The target is eS17, a protein of the small ribosomal subunit, from a Candidatus Bathyarchaeota archaeon.

Target sequence: MGKIYDSRIKGIARMLLLKYGDRFKDDYYANKEALKKIAKFRSKKLLNRVAGYITSVKSSAGKNQQEEVVEVGEG

The binder is a nanobody, numbered sequentially along its chain, with this starting sequence: QVQLQESGGGLVQAGGSLRLSCTYSGQVSDLTVFGWFRQAPGKERETVATILGDGIIKQYADAVKGRFTISRDNAKDTVYLEMNSLKPEDTAVYYCASRSLRSDTGGFTNWGQGTQVTVSS

In silico complex, binder last:
């Protein structure tokens, strides 16, 4: 995970991943299209940020990525 | 590679209560999803409840809403299913399972061996 997302974006995205996780993959633009079909977002910026987080969750294929912030800097 | 062990099943009368426990070990995170599933004889396994690893986001099957509560105690590495107002139709083998929100398949990949719950009328 290379980006920091605020807790609101994480919360929305994780709920959508829990409910519709099989509709998302490691493809930002595909995930944006999937989100448009699933939910109405109050702004394009919000949709884009949620899509970004969902993509970052899916893009750790082949990594045993730590999902907690504290893992940054541990050796 | 999460290992899961259920306990707490048994025989209980209709209207009664029971708490199932699922102790886990291995690689878990706040993106790990735990779930309780059940399978009655001759029926397909069905989702009962799920909880995200942070303990905040929970989902329940319609048939158990208001009666069952899923929760997690990270200090004990345990997920619970509190079952109240039990009905004979809740009789099943209950399984604990886990998956990651990172998974492309969306399926639960780690399963416990199951614990029998029998609700008599």
């Amino acid at each position: 995970m290379g980006k920091i997302y605020d807790s609101r974006i994480k919360g929305i995205a994780r709920m959508l991943l829990l409910k519709y996780g099989d509709r998302f993959k490691d493809d930002y633009y595909a995930n944006k299209e999937a989100l448009k079909k699933i939910a109405k977002f109050r702004s394009k910026k919000l949709l884009n940020r949620v899509a970004g987080y969902i993509t970052s969750v899916k893009s750790s294929a082949g990594k045993n990525q730590q999902e907690e912030v504290v893992e940054v800097g541990e050796g | 590679q999460v290992q899961l062990q259920e306990s707490g099943g048994g025989l209980v009368q209709a209207g009664g209560s029971l708490r199932l426990s699922c102790t886990y070990s291995g690689q878990v995170s706040d993106l790990t999803v735990f779930g309780w599933f059940r399978q009655a004889p001759g029926k397909e396994r069905e989702t009962v409840a799920t909880i995200l690893g942070d303990g905040i986001i929970k989902q329940y099957a319609d048939a158990v809403k208001g009666r069952f509560t899923i929760s997690r105690d990270n200090a004990k590495d345990t997920v619970y299913l509190e079952m109240n107002s039990l009905k004979p139709e809740d009789t099943a083998v209950y399984y604990c399972a886990s998956r990651s929100l990172r998974s492309d398949t969306g399926g639960f990949t780690n399963w416990g061996q199951g614990t029998q719950v029998t609700v008599s009328s």

The site is a helical surface around target R14, L18 and V57, together with the neighbouring loops. Plausible as they may seem, all structures and binding effects here are predictions, not measurements. Each mutant is built on and compared with the baseline, the best design so far, which only an improvement replaces.

## Position 101

What is the predicted outcome of L101F in CDR3? A reduction in binding. The leucine rests against target R14 and L17, whereas phenylalanine leaves the model without a reliable pose. A rigid, bulkier ring may not fit there.

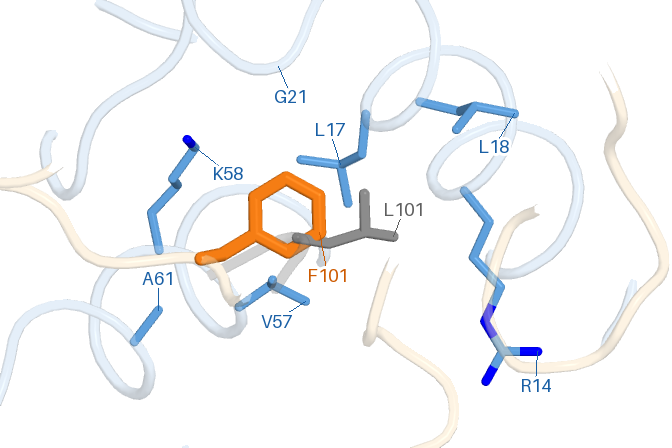
L101F near target R14, L17 and L18, with the old side chain gray, the new one orange and target residues blue. Here and below, any dashes link polar atoms that lie close in one sampled model; some don't hold up in repeat predictions, and the text doesn't count them.

## Position 57

Would you keep the CDR2 mutant I57N or drop it? Keep it as the new baseline; predicted binding improves. Asparagine touches target R14 and M15 just as isoleucine does, so the local contacts don't explain the gain. Farther away, binder Y24, G26 and V28 pick up contacts with V70 and V72 in the target's tail.

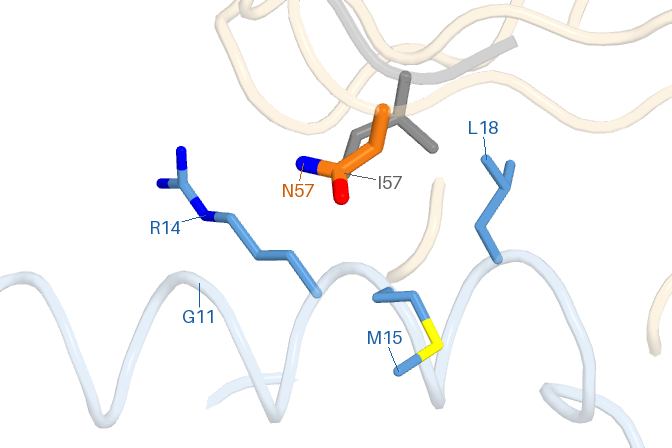
I57N beside target R14, M15 and L18.

## Positions 29 and 50

Does predicted binding go down after S29D in CDR1 and T50A in CDR2? No, it stays about level. Aspartate gives up the serine's hydrogen bond to target E67, while position 50 only grazes target L18 either way. The pose shifts and the tail contacts disappear, perhaps offset by binder L31 meeting target R14 and binder R102 hydrogen bonding to target S60.

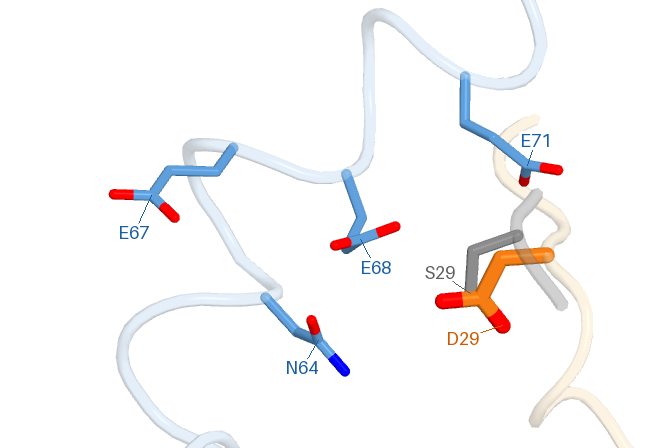
S29D near target N64, E67 and E68.

## Position 57 again

How does N57K compare with the baseline? It is predicted to bind far more weakly. The asparagine lies against target R14 and M15, but lysine yields no dependable pose. A long, positive side chain may be unwelcome so near the target's arginine.

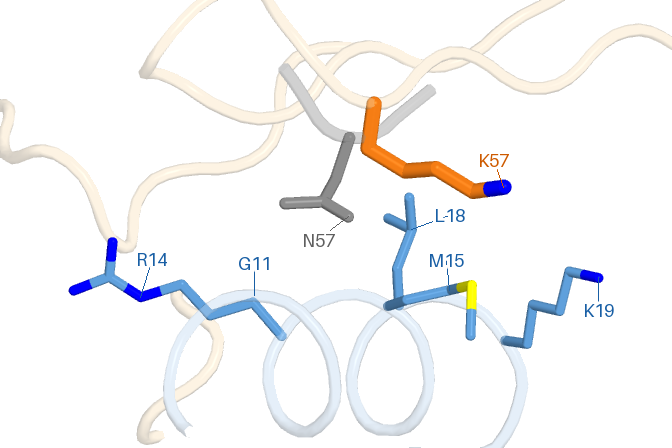
N57K near target R14, M15 and K19.

## Position 106

What does G106L in CDR3 do to predicted binding? It improves it, and this mutant becomes the baseline. Glycine hardly reaches target D22, whereas leucine settles against G21 and D22, probably covering surface left bare before. Binder R99 also gains a hydrogen bond to the backbone of target L18, though some contacts elsewhere fade.

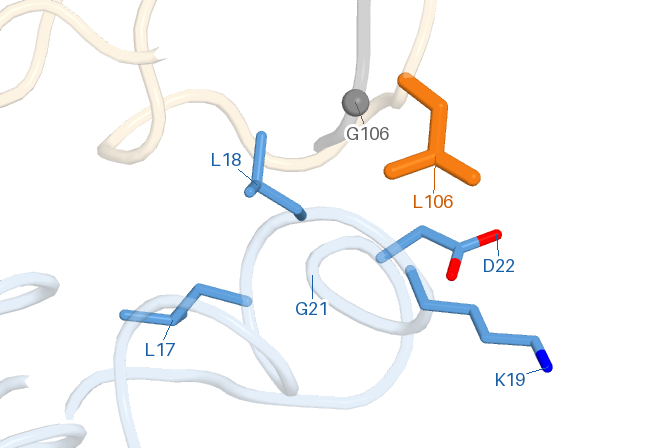
G106L beside target L18, G21 and D22.

## Positions 28, 31 and 106

Would you keep a mutant with V28T and L31V in CDR1 and L106R in CDR3? Drop it; predicted binding suffers badly, and no convincing pose emerges. In the baseline, binder V28 has no lasting contact, L31 touches target V57, and L106 covers target G21 and D22. Shortening one leucine or replacing the other with a charge could spoil the packing, but the effects can't be separated.

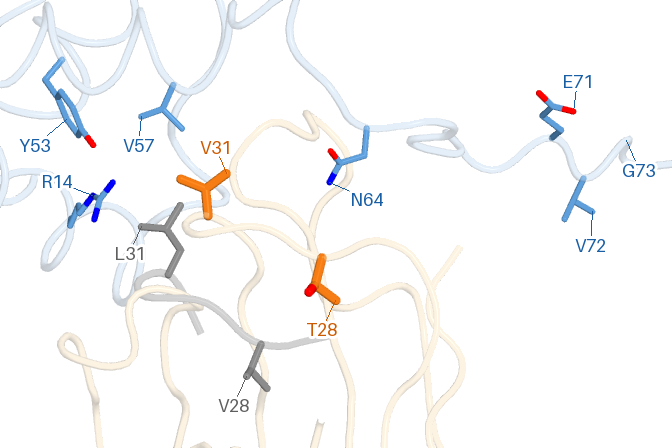
L31V and V28T with target R14, Y53, V57 and V72.

## Positions 103 and 104

Does predicted binding fall with S103D and D104Y in CDR3? No, it rises, giving a new baseline. Position 103 keeps its backbone hydrogen bond to target K58. Position 104 trades a salt bridge with that lysine for packing against target K25, K58 and Q65, plus a hydrogen bond to the K58 backbone. The pose shifts, and binder L101 also hydrogen bonds to K58 through its backbone.

An aromatic ring can lie along a lysine's hydrocarbon stem, which may be worth more than an exposed salt bridge, although neither swap is tested alone.

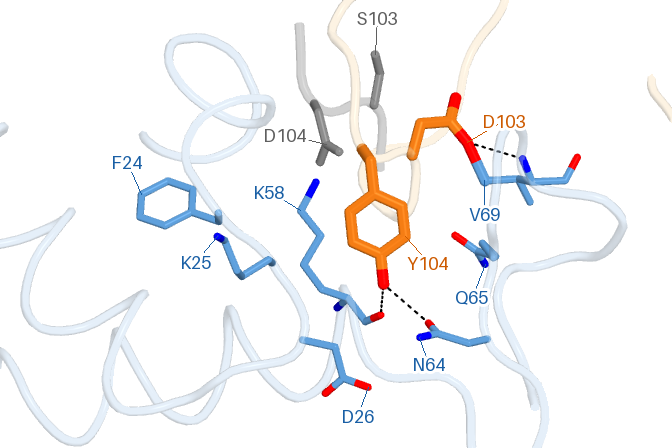
D104Y and S103D near target K25, K58 and Q65.

## Positions 28, 56 and 107

How does a mutant combining V28T, I56A and G107K, one swap in each CDR, compare with the baseline? It is predicted to bind more tightly and becomes the baseline. None of these positions holds a steady contact with the target before or after, so the contacts leave the gain unexplained.

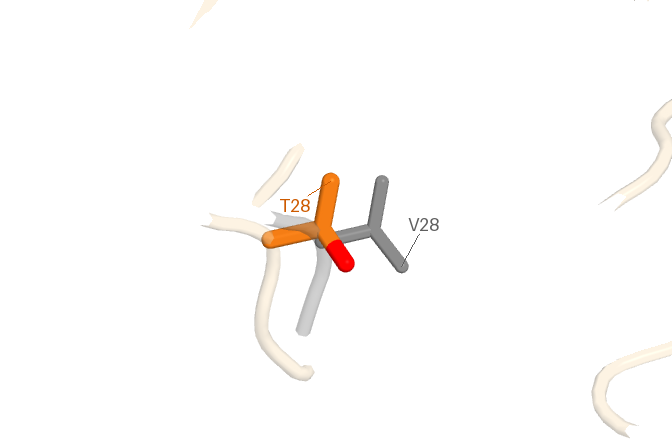
V28T, with no target residue close enough to be drawn.

## Positions 31, 54 and 106

What is the predicted outcome of L31Y, D54N and L106I together? A large reduction, with no trustworthy pose. In the baseline, binder L31 sits against target R14 and V57, D54 in CDR2 forms a salt bridge with R14, and L106 covers target K19, G21 and D22. The swaps add bulk, remove a charge and move a branch point, respectively, and any of these could be responsible.

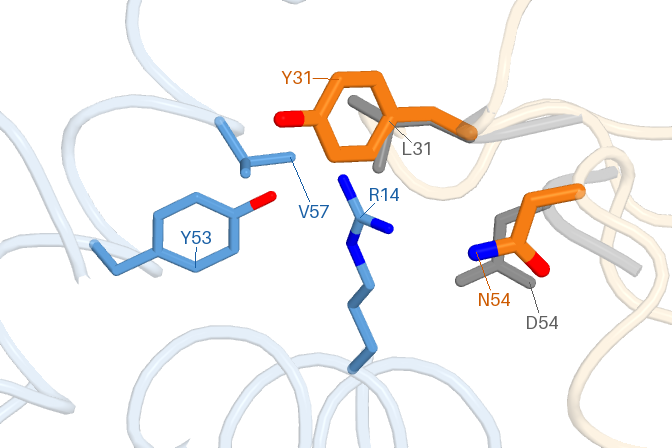
L31Y and D54N laid onto the baseline's pose, near target R14, Y53 and V57.

## Position 58

Would you keep K58L, a swap in the binder's CDR2? It hardly matters; predicted binding is about the same, so the baseline stays. Neither lysine nor leucine makes lasting contact with the target, which probably explains the tolerance.

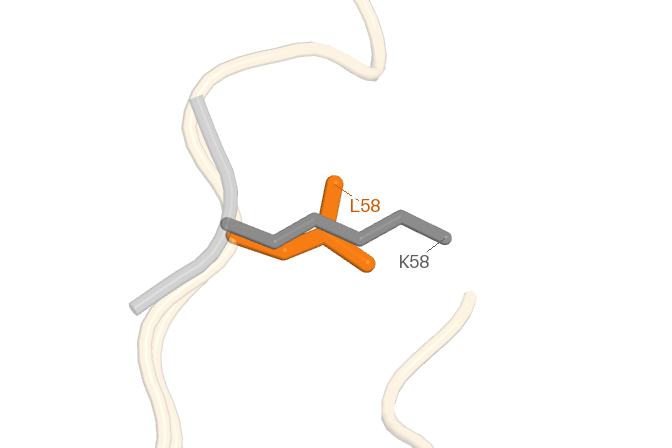
Binder K58L, with no target residue near enough to be drawn.

## Position 57 revisited

Does N57T lower predicted binding? Yes, sharply. Asparagine by now rests on target L18, while threonine touches M15 instead. Binder Q59 gains contact with target K19, but L31 loses target R14. Threonine and isoleucine both branch next to the backbone and both trail asparagine, so shape may matter here as well as polarity.

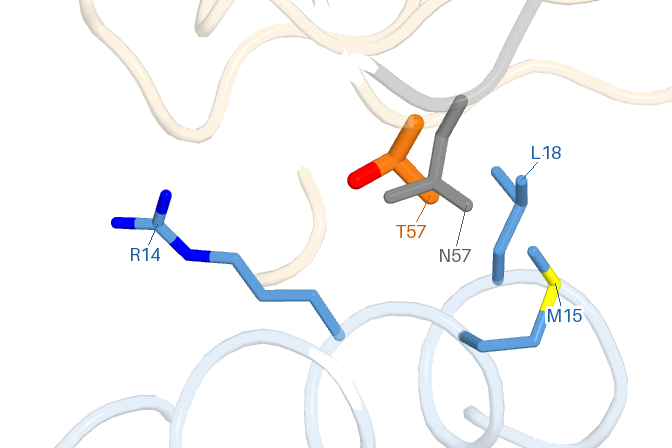
N57T beside target R14, M15 and L18.

## Positions 30 and 104

How does the mutant with D30G in CDR1 and Y104R compare with the baseline? It is expected to bind more weakly. Glycine loses only a marginal contact with target R14. Arginine merely brushes target G21, D22 and K58, giving up the tyrosine's packing and hydrogen bond. A positive charge near two target lysines seems the likelier cause, though it isn't isolated.

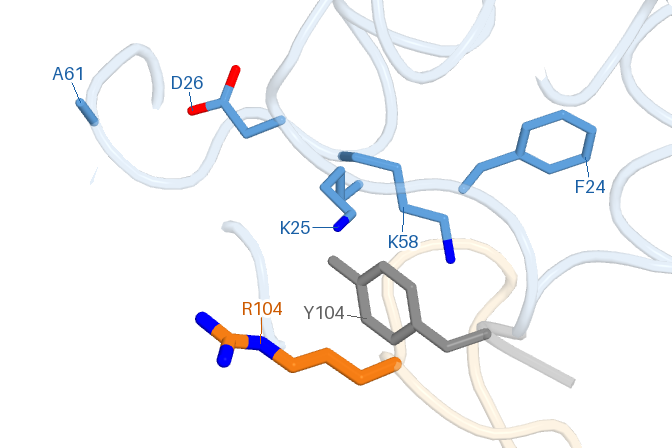
Y104R near target K25, D26 and K58.

## Positions 102 and 104

What is the predicted outcome of R102F with Y104H in CDR3? A steep reduction, and the model can't place the binder reliably. Binder R102 leans on target V57 and hydrogen bonds to S60, a bond that phenylalanine's side chain cannot make. Histidine is smaller than tyrosine and may not span target K25 and K58. Either change could contribute.

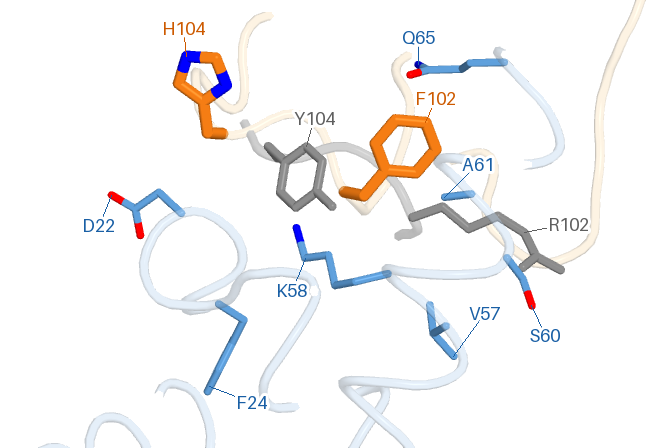
R102F and Y104H near target V57, K58 and S60.

## Position 27

Would you keep Q27D in CDR1 or drop it? Either would do; predicted binding barely moves, and the baseline stands. Glutamine only skims target N64 and Q66, and the shorter aspartate makes no steady contact, so little seems to be at stake.

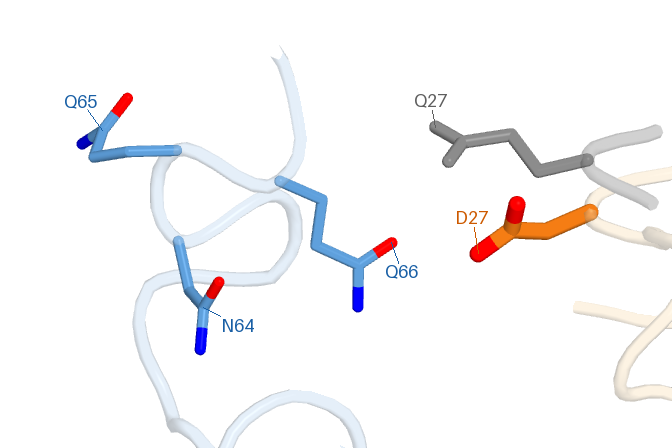
Q27D near target N64, Q65 and Q66.

## Positions 101 and 104

Does predicted binding go down after L101G and Y104I? Yes, by a lot, and no credible pose remains. Binder L101 now nestles against target R14, L17 and L18, and glycine removes that side chain altogether. Isoleucine lacks the flat ring and hydroxyl that tyrosine offers target K25 and K58. The pair plausibly weakens both anchors of CDR3.

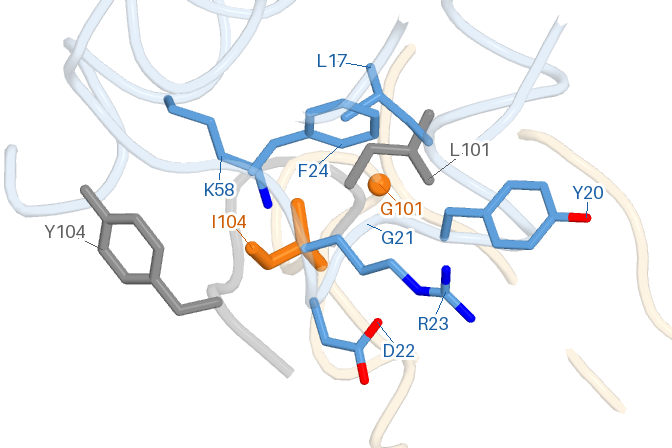
Y104I and L101G laid onto the baseline's pose, near target L17, F24 and K58.

## Positions 27, 33 and 99

How does a mutant with Q27Y and V33M in CDR1 and R99M in CDR3 compare with the baseline? Its predicted binding is far weaker, with no well-supported pose. Binder Q27 is peripheral, but V33 touches target L18 and R99 hydrogen bonds to that leucine's backbone. Methionine might crowd the first contact and can't reproduce the second, though the blame can't be divided.

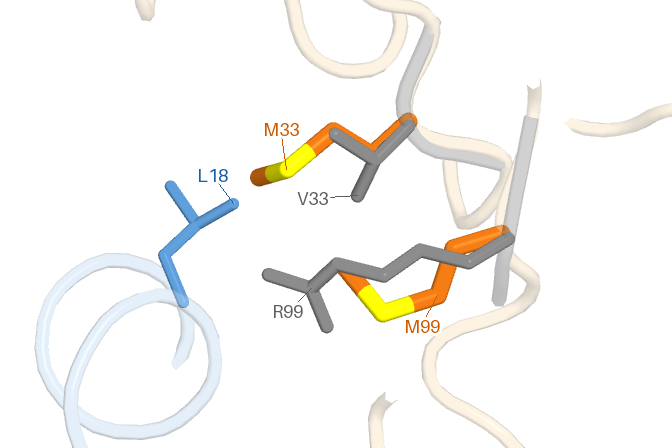
V33M and R99M laid onto the baseline's pose, beside target L18.

## Positions 101 and 106

What is the predicted outcome of L101D with L106Y? A large reduction, again without a dependable pose. Aspartate brings a charge to where leucine meets target L17 and L18, a cost that nearby R14 may not repay. Tyrosine could also be too bulky against target K19, G21 and D22.

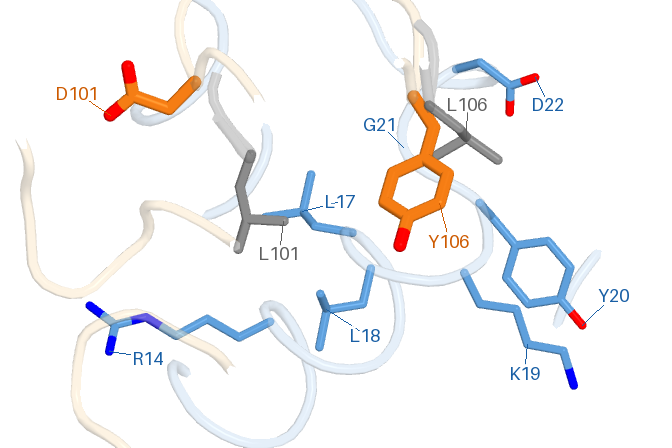
L106Y and L101D laid onto the baseline's pose, near target L17, L18, G21 and D22.

## What the target wants

The best design carries V28T, I56A, I57N, S103D, D104Y, G106L and G107K. It is predicted to bind far better than the starting nanobody, with a confidently modelled interface.

Final sequence: QVQLQESGGGLVQAGGSLRLSCTYSGQTSDLTVFGWFRQAPGKERETVATILGDGANKQYADAVKGRFTISRDNAKDTVYLEMNSLKPEDTAVYYCASRSLRDYTLKFTNWGQGTQVTVSS

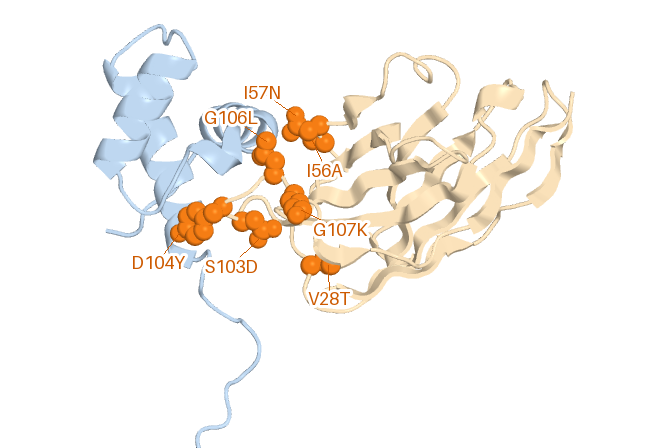
The final complex, with the target pale blue, the binder pale orange and the changed side chains as orange spheres.

The predictions favor a CDR3 with leucine at 101 against target R14, L17 and L18, tyrosine at 104 along target K25 and K58, and leucine at 106 over target K19, G21 and D22. Hydrogen bonds support this packing: binder R99 to the backbone of target L18, R102 to target S60, and positions 101, 103 and 104 to target K58.

In the other loops, the favored design surrounds target R14 with L31, L52 and a salt bridge from D54, and meets target L18 with V33 and N57. Binder positions 27 and 58 tolerate the single swaps tried.

The clearest things to avoid are phenylalanine at 101 and lysine or threonine at 57. Combined swaps also suggest caution about removing or charging the side chain at 101, replacing the tyrosine at 104, or altering the leucines at 31 and 106.